A methionine lies on one strand of a bacterial DUF5619 domain-containing protein, with aromatic rings, an aspartate and several lysines around it. This protein is our target, and a 63-residue minibinder rests two helices across that patch. Every structure and binding outcome here is a computer prediction, with nothing measured in the laboratory.

Target sequence: MTQQNHIKIQVDDKNLDFIQAKDIAKQKAKTICADPMLLSWYQGKTGESYPKFECGSRDKPPWVVFAEARGGDLVIDINQGEFIFMYLSLP

Starting binder: SARRRFNFEGFEFDLTDPEAFQEAWEQFMEAEMKGELDPEEARKVRKALDKYLKYRRELRAAR

Structure prediction before any mutation:
């Protein structure tokens, strides 16, 4: 049974971009596990994600399907979906 | 040993250095999003991710 940690962060930065958000998410993930492995991401303002397509489930976005298929168990959600990063927690 | 390192599309992946592996993987994601990679080679790198994750899970389980 996979348990998923969903961590929500508020970042008060009008100019927050993807690279800054990724760094913030990684630093937060490192406080939760020793070796967080980024699997997928989503940018809410543009609709961009990695991956953009994934076979498997039509009920979930591709970045969720991709990460869950690989055991993704840590979600960092910045500014209510402005940036979402999904990690696999590794020891 | 040699089986712990491999190279796809100019990205060097090192199973024994998790931060280096993750950096290479993150750079790969950016390159794929920019359309800079041959789709066939990109699929090979994503399969390499799956091998890395299996390797890491097996190391953890061996304990």
């Amino acid at each position: 049974m996979t348990q998923q940690n969903h961590i929500k962060i508020q970042v008060d930065d009008k100019n927050l971009d993807f690279i800054q958000a990724k760094d913030i998410a990684k630093q937060k993930a490192k406080t939760i596990c020793a070796d967080p492995m980024l699997l997928s991401w989503y940018q809410g303002k543009t609709g961009e994600s990695y991956p953009k397509f994934e076979c498997g489930s039509r009920d979930k976005p591709p970045w969720v399907v991709f990460a869950e298929a690989r055991g993704g168990d840590l979600v960092i959600d910045i500014n209510q979906g402005e940036f979402i990063f999904m990690y696999l927690s590794l020891p | 040993s040699a089986r712990r390192r491999f190279n796809f599309e100019g990205f060097e992946f090192d199973l024994t250095d998790p931060e280096a592996f993750q950096e290479a993987w993150e750079q790969f994601m950016e390159a794929e999003m920019k359309g800079e990679l041959d789709p066939e080679e990109a699929r090979k790198v994503r399969k390499a991710l799956d091998k890395y994750l299996k390797y890491r899970r097996e190391l953890r389980a061996a304990r």

Each step mutates the binder's running best, initially the starting design, and is compared with it.

What follows from M to N at position 29, R to K at 46 and D to Y at 50? M29, on the binder's first helix, touches target L38 and Y50; on its second, R46 touches target F66 and D50 forms a salt bridge with target R70. The combination is expected to hurt badly. No reliable binding arrangement emerges, perhaps because hydrophobic packing and a charge pair are disturbed together.

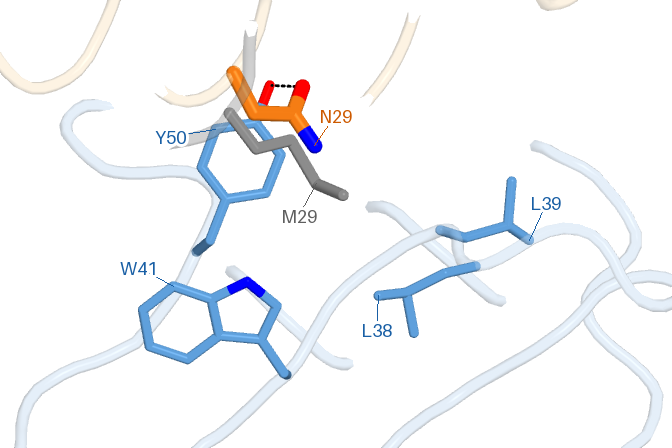
M to N at position 29 beside target L38, W41 and Y50, with the old side chain gray, the new one orange and target residues blue. Only one of the repeated predictions is pictured each time, with dashes for its possible hydrogen bonds; the text follows the consensus of the predictions, so the two can differ.

How about Q to T at position 22 and E to Q at 26? On the first helix, Q22 hydrogen-bonds to target D35 and touches M37, while E26 pairs with target K22 and K26 and touches L38. This is expected to hurt. Threonine keeps only M37, glutamine merely grazes K26, and binder R56 loses its salt bridge to D35. The lost polar pairings are a likely cause.

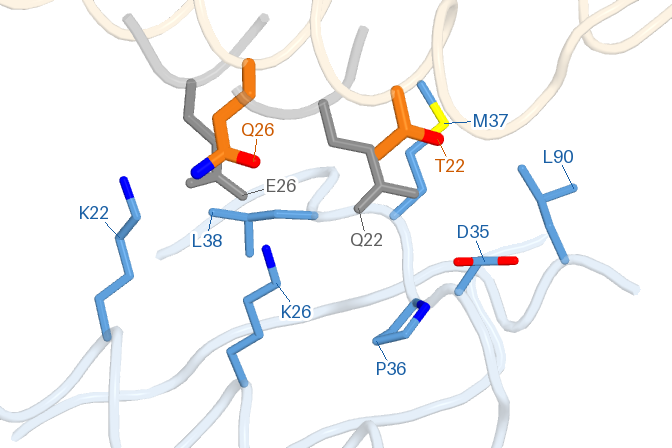
Q to T at position 22 and E to Q at 26, with target K22, K26, D35 and M37.

What of E to L at position 26, beside those lysines, and R to N at 56, where the second helix meets target D35 and L90? These mutations are also expected to hurt. Leucine still touches target L38 and asparagine L90, but the salt bridges vanish, suggesting that packing alone is insufficient here.

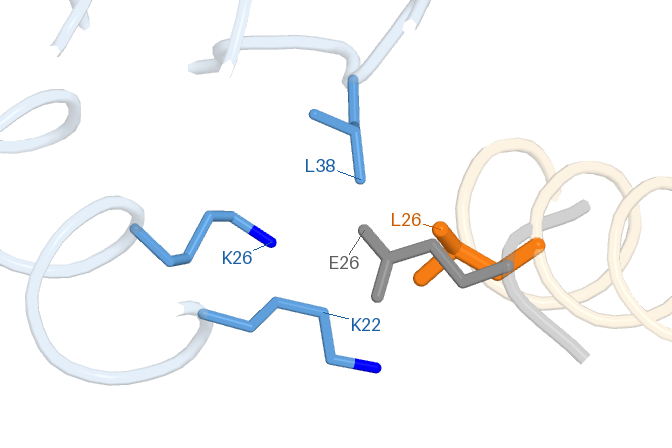
E to L at position 26, with target K22, K26 and L38.

What happens with E to Y at position 19, F to M at 28 and L to D at 49? The first two positions only brush target K30 and Y50 respectively, while L49 rests on target F66. The step is expected to hurt greatly, leaving the binder's placement uncertain. Forcing a carboxylate against a hydrophobic ring may be responsible.

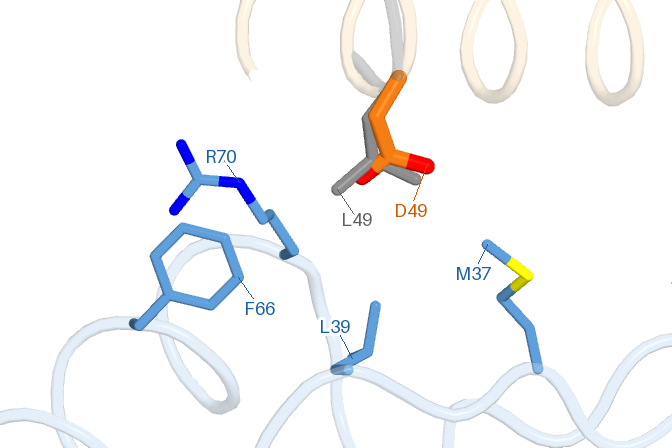
L to D at position 49, overlaid on the earlier pose, with target M37, L39, F66 and R70.

How does R to M at both positions 46 and 57 fare? R46 lies against target F66, and R57 grazes target R70 and L88. The pair is expected to hurt. M46 adds packing against target Y50 and F53, but binder E32 loses its hydrogen bond to Y50 and binder E26 leaves target L38, losses that may outweigh the gain.

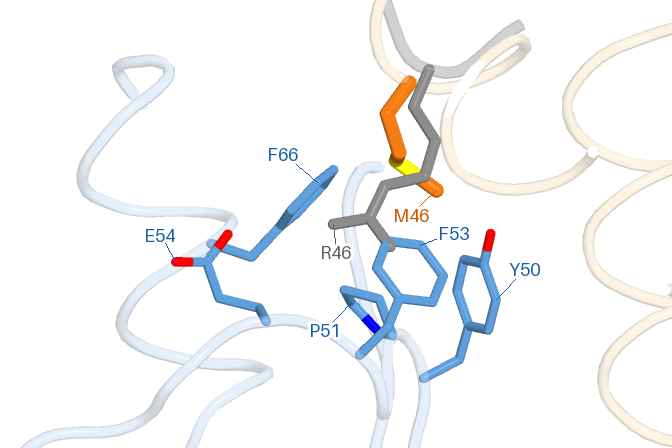
R to M at position 46, with target Y50, F53 and F66.

And M to I at position 29, against target L38 and Y50, with L to E at 53, against target R70? Together they are expected to hurt severely, and no dependable complex is predicted. Although glutamate can pair with arginine, this spot may need nonpolar packing instead.

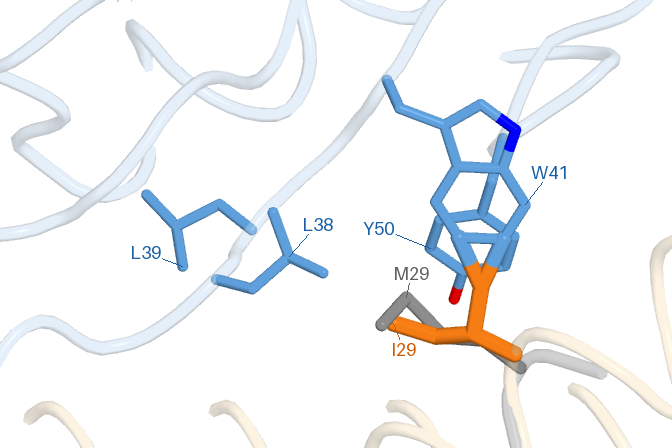
M to I at position 29, with target L38, W41 and Y50.

What comes of M to A at position 33, which touches target W41, and L to I at 53, which touches target R70? This step is expected to help, and both mutations enter the running best. Alanine retains W41 while its backbone hydrogen-bonds to target K52; isoleucine retains R70 and reaches target L88. Binder E30 and Y52 also gain contact with target F18 and L90 respectively. The helices may sit more snugly, though neither mutation can take sole credit.

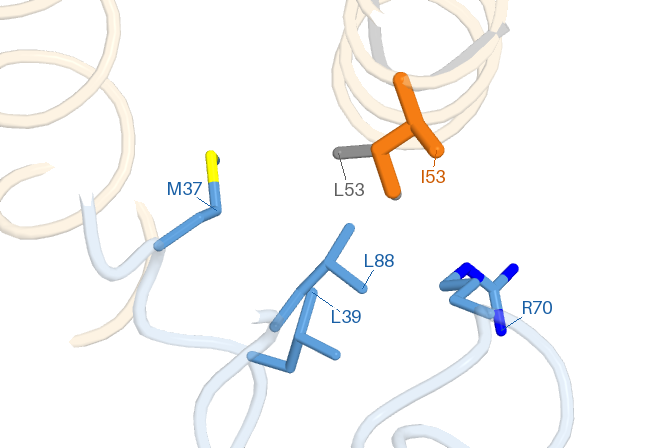
L to I at position 53, with target M37, R70 and L88.

Where do E to P at position 32 and L to Q at 49 lead? E32 hydrogen-bonds to target Y50, and L49 now touches target M37 and F66. They are expected to hurt a great deal, with no trustworthy placement remaining. Proline may distort the first helix, while glutamine brings polarity into a greasy contact.

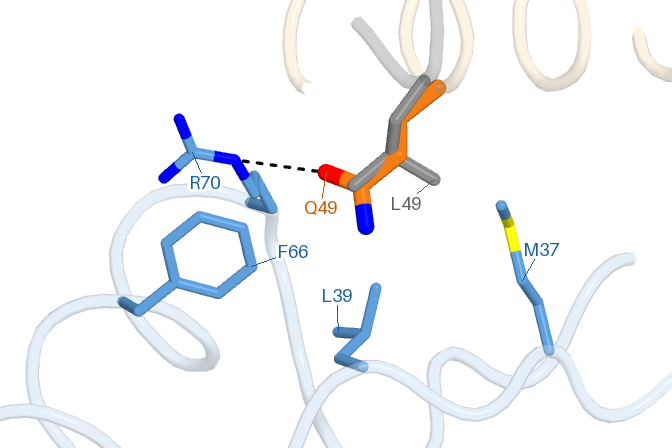
L to Q at position 49, with target M37, L39 and F66.

What about E to F at position 32, Y to R at 52 and R to V at 56? E32 bonds to target Y50, Y52 touches target M37 and L90, and R56 pairs with target D35. Little change is expected. Phenylalanine packs against target W41, Y50 and K52, valine touches L90, and R52 takes over the D35 salt bridge, plausibly compensating for the lost arginine.

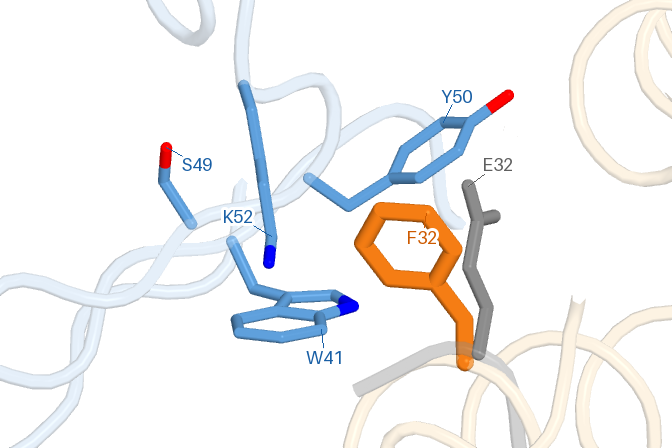
E to F at position 32, with the old binder overlaid on the new pose beside target W41, Y50 and K52.

How does the binder respond to M to I at position 29, E to I at 32 and R to V at 60? The first two positions meet target Y50, M29 also touches target L38, and R60 touches target P91. The set is expected to hurt. Those contacts persist and I29 adds target W41, but the hydrogen bond to Y50 goes. Since the previous step tolerates that loss, the cause is unclear.

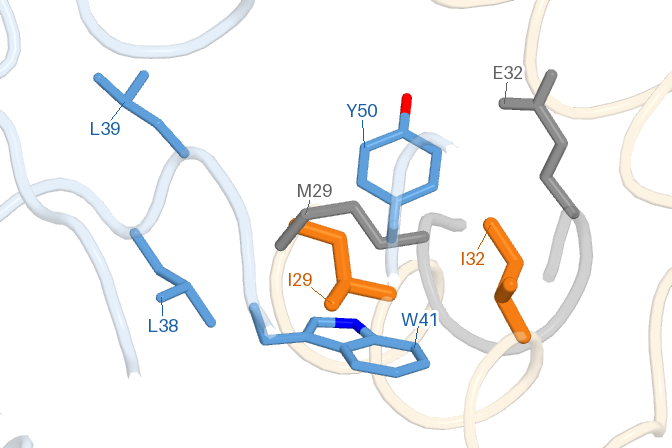
M to I at position 29 and E to I at 32, with target L38, W41 and Y50.

What is the effect of Q to H at position 22, R to T at 46 and R to N at 56? Q22 and R56 engage target D35, while R46 now bonds with target Y50 and E54 besides touching F66. Expect these to hurt. Histidine retains D35 and threonine touches target F53 and F66, but asparagine only skims target L90. Losing the D35 salt bridge probably contributes.

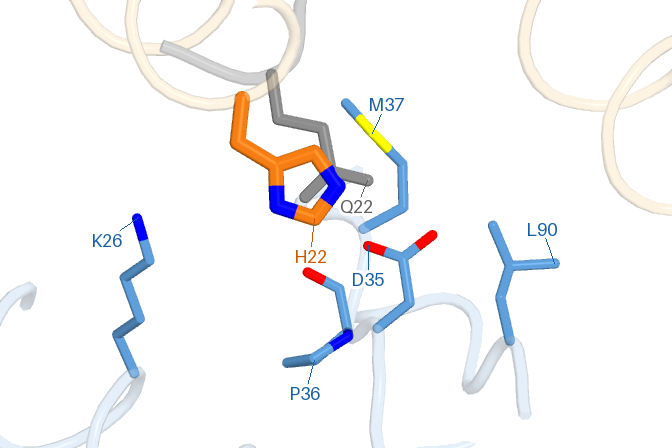
Q to H at position 22, with target D35, P36 and M37.

What do F to L at position 8, on a strand without steady target contact, and M to Q at 29, against target L38 and Y50, bring? Predicted binding stays about level. Glutamine keeps Y50 and hydrogen-bonds to the backbone of target L39, apparently an even trade for the L38 packing.

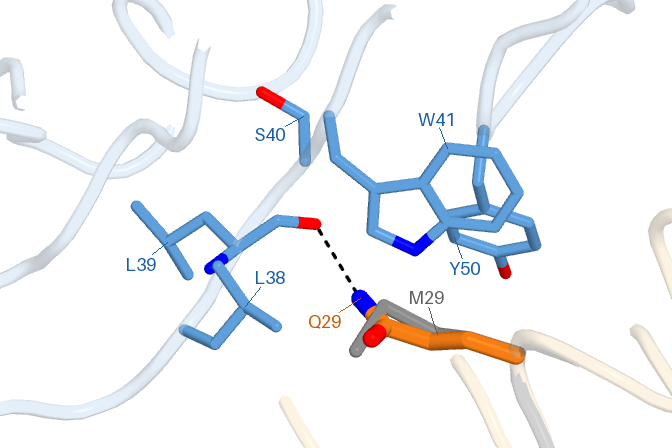
M to Q at position 29, with target L38, L39 and Y50.

How about Q to R at position 22, Y to V at 52 and R to L at 60? Q22 meets target D35 and M37, Y52 target M37 and L90, and R60 target P91. This combination is expected to hurt. Arginine pairs with D35 but leaves M37, valine has no steady contact, and leucine touches L90 and P91. Thinner packing near the middle of the site may be the cost.

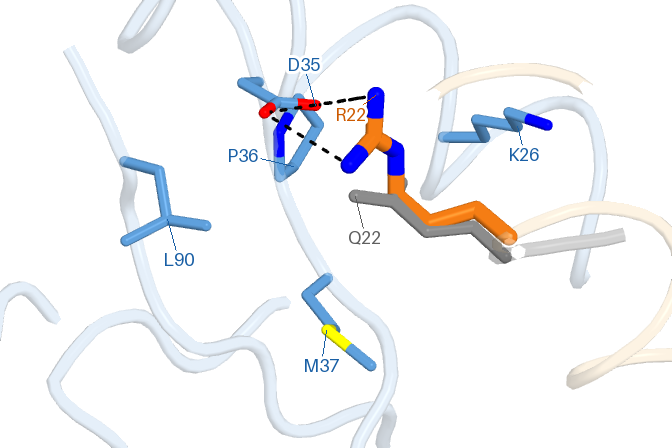
Q to R at position 22, with target D35, M37 and L90.

What if Q to R at position 22, beside target D35 and M37, comes instead with R to K at 46, beside target Y50, E54 and F66? No real difference is expected. R22 pairs with D35 and keeps M37, while lysine just brushes Y50 and F66. The new salt bridge may offset the weakened contacts.

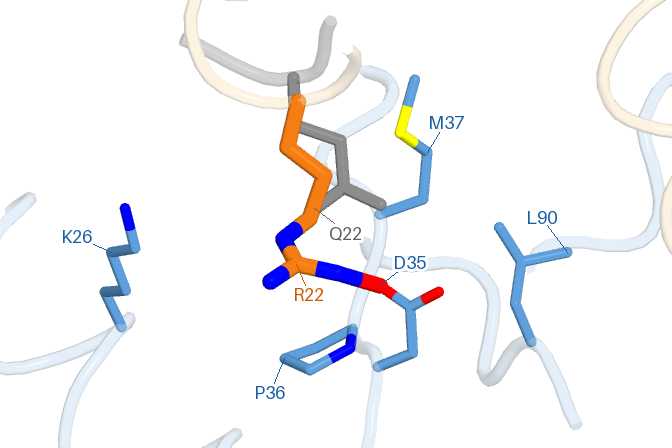
Q to R at position 22, with target K26, D35 and M37.

What results from F to L at position 28, which grazes target Y50, and R to I at 46, which engages target Y50, E54 and F66? The pair is expected to hurt heavily. Leucine has no steady contact, and isoleucine keeps only F66. Lysine at 46 also gives up the polar bonds, so these contacts do not explain so large a drop.

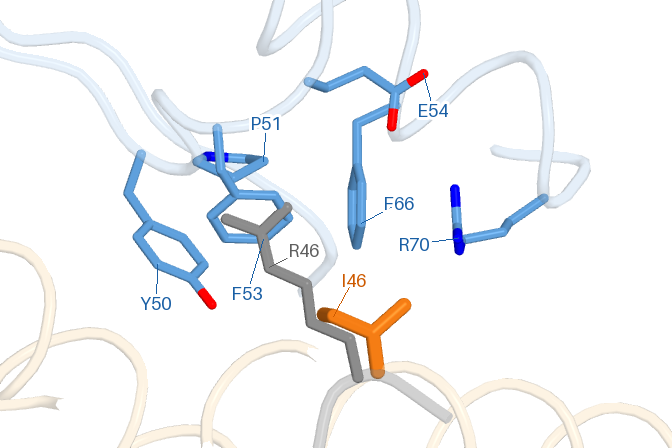
R to I at position 46, with target Y50, E54 and F66.

And E to Q at position 9, W to N at 25 and M to Q at 29? E9 occupies a loop without steady target contact. W25 touches target M37, Y50 and F66 and bonds to the L38 backbone, while M29 touches target L38 and Y50. This step is expected to help greatly, and all three mutations join the running best. N25 and Q29 both hydrogen-bond to the L38 backbone, and Q29 also bonds to target W41. Binder E19 and E23 gain salt bridges to target K30 and K26 respectively. Since Q29 makes little difference earlier, removing the bulky tryptophan may let the helix settle where both amides can reach the strand.

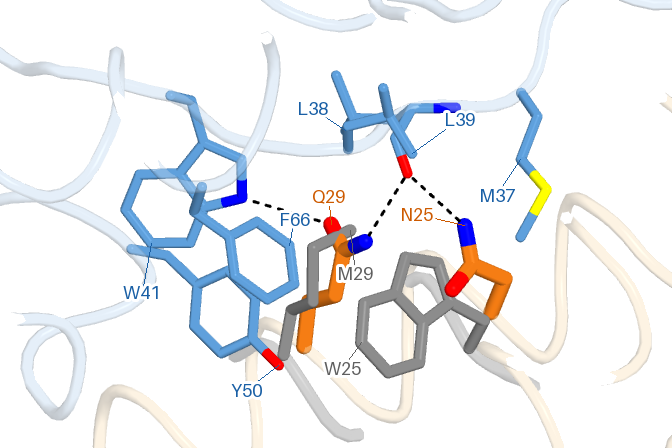
M to Q at position 29 and W to N at 25, with target M37, L38, W41 and Y50.

What happens with Q to H at position 22, against target D35 and M37, and A to N at 24, which lacks a steady partner? They are expected to hurt. Histidine preserves both contacts, but binder E23 loses its salt bridge to target K26. Asparagine suits helices less well than alanine, which may contribute.

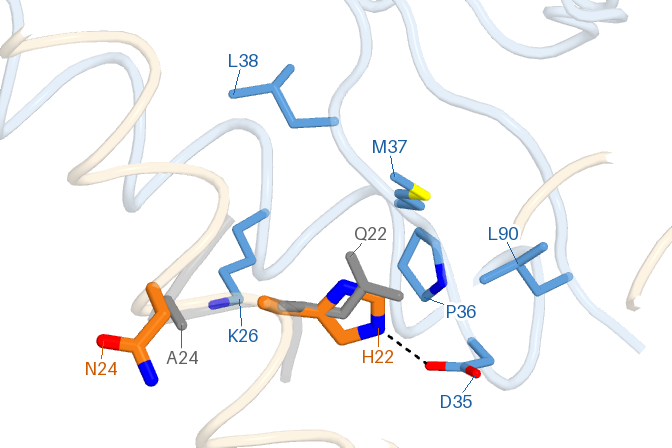
Q to H at position 22 and A to N at 24, with target K26, D35 and M37.

How do F to L at position 8 and K to L at 54 fare, where neither old residue steadily touches the target? The expected effect is roughly neutral. Neither leucine makes a lasting contact, which probably explains it.

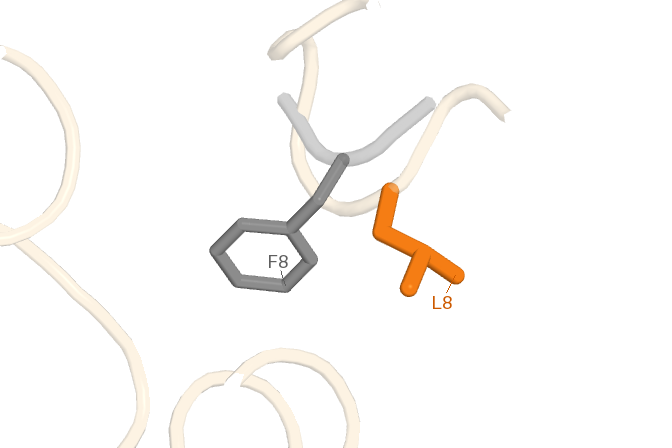
F to L at position 8, with no target residue near enough to draw.

What of E to G at position 41, A to I at 48 and R to A at 60? Only R60 steadily meets the target, now pairing with its D73, bonding to its S89 backbone and touching its P91. The step is expected to hurt. Alanine keeps only P91, the other two remain out of contact, and binder E19 and E23 lose their salt bridges. Those polar losses, perhaps with a helix loosened by glycine, are plausible reasons.

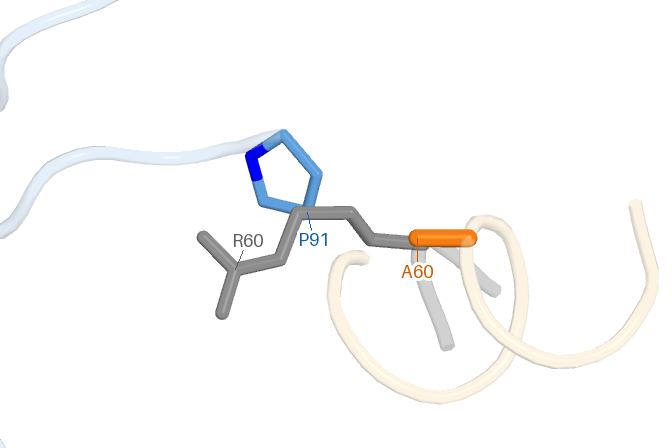
R to A at position 60, with the old binder overlaid on the new pose beside target P91.

The best design overall carries E to Q at position 9, W to N at 25, M to Q at 29, M to A at 33 and L to I at 53, and is predicted to bind far better than the start.

Final binder: SARRRFNFQGFEFDLTDPEAFQEANEQFQEAEAKGELDPEEARKVRKALDKYIKYRRELRAAR

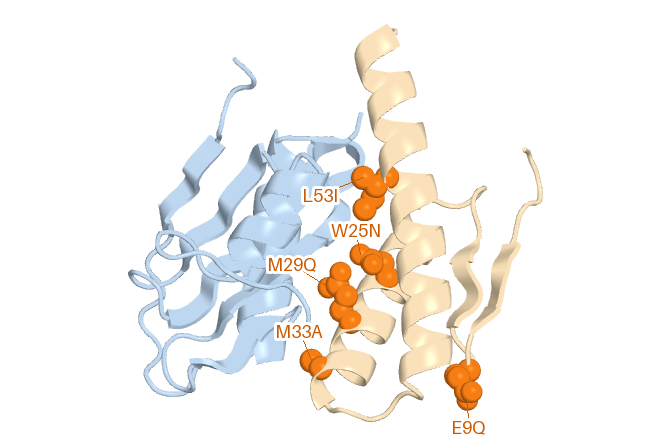
The final complex, with the target pale blue, the binder pale orange and side chains that differ from the start as orange spheres.

Against this target, the predictions favor amides together at binder positions 25 and 29, bonding to the target's L38 backbone and, from 29, to its W41. Around them, they favor glutamates at 19, 23, 26 and 30 facing the target's lysines, a hydrogen-bond donor at 22 for target D35, and glutamate at 32 for target Y50, although phenylalanine there is tolerated in one combination. Small alanine at 33 and branched isoleucine at 53 are favored as a pair.

On the second helix, the preferred pattern is complementary charge: binder D50 for target R70, binder R56 or a nearby arginine for target D35, and binder R60 for target D73. The predictions disfavor combinations that neutralize position 26, put polar residues at 49 or 53, place uncharged ones at 46 or 60, or introduce proline or glycine into a helix. Because the mutations come in groups, each warning is an inference, but added hydrophobic contact alone is an unreliable route to better predicted binding.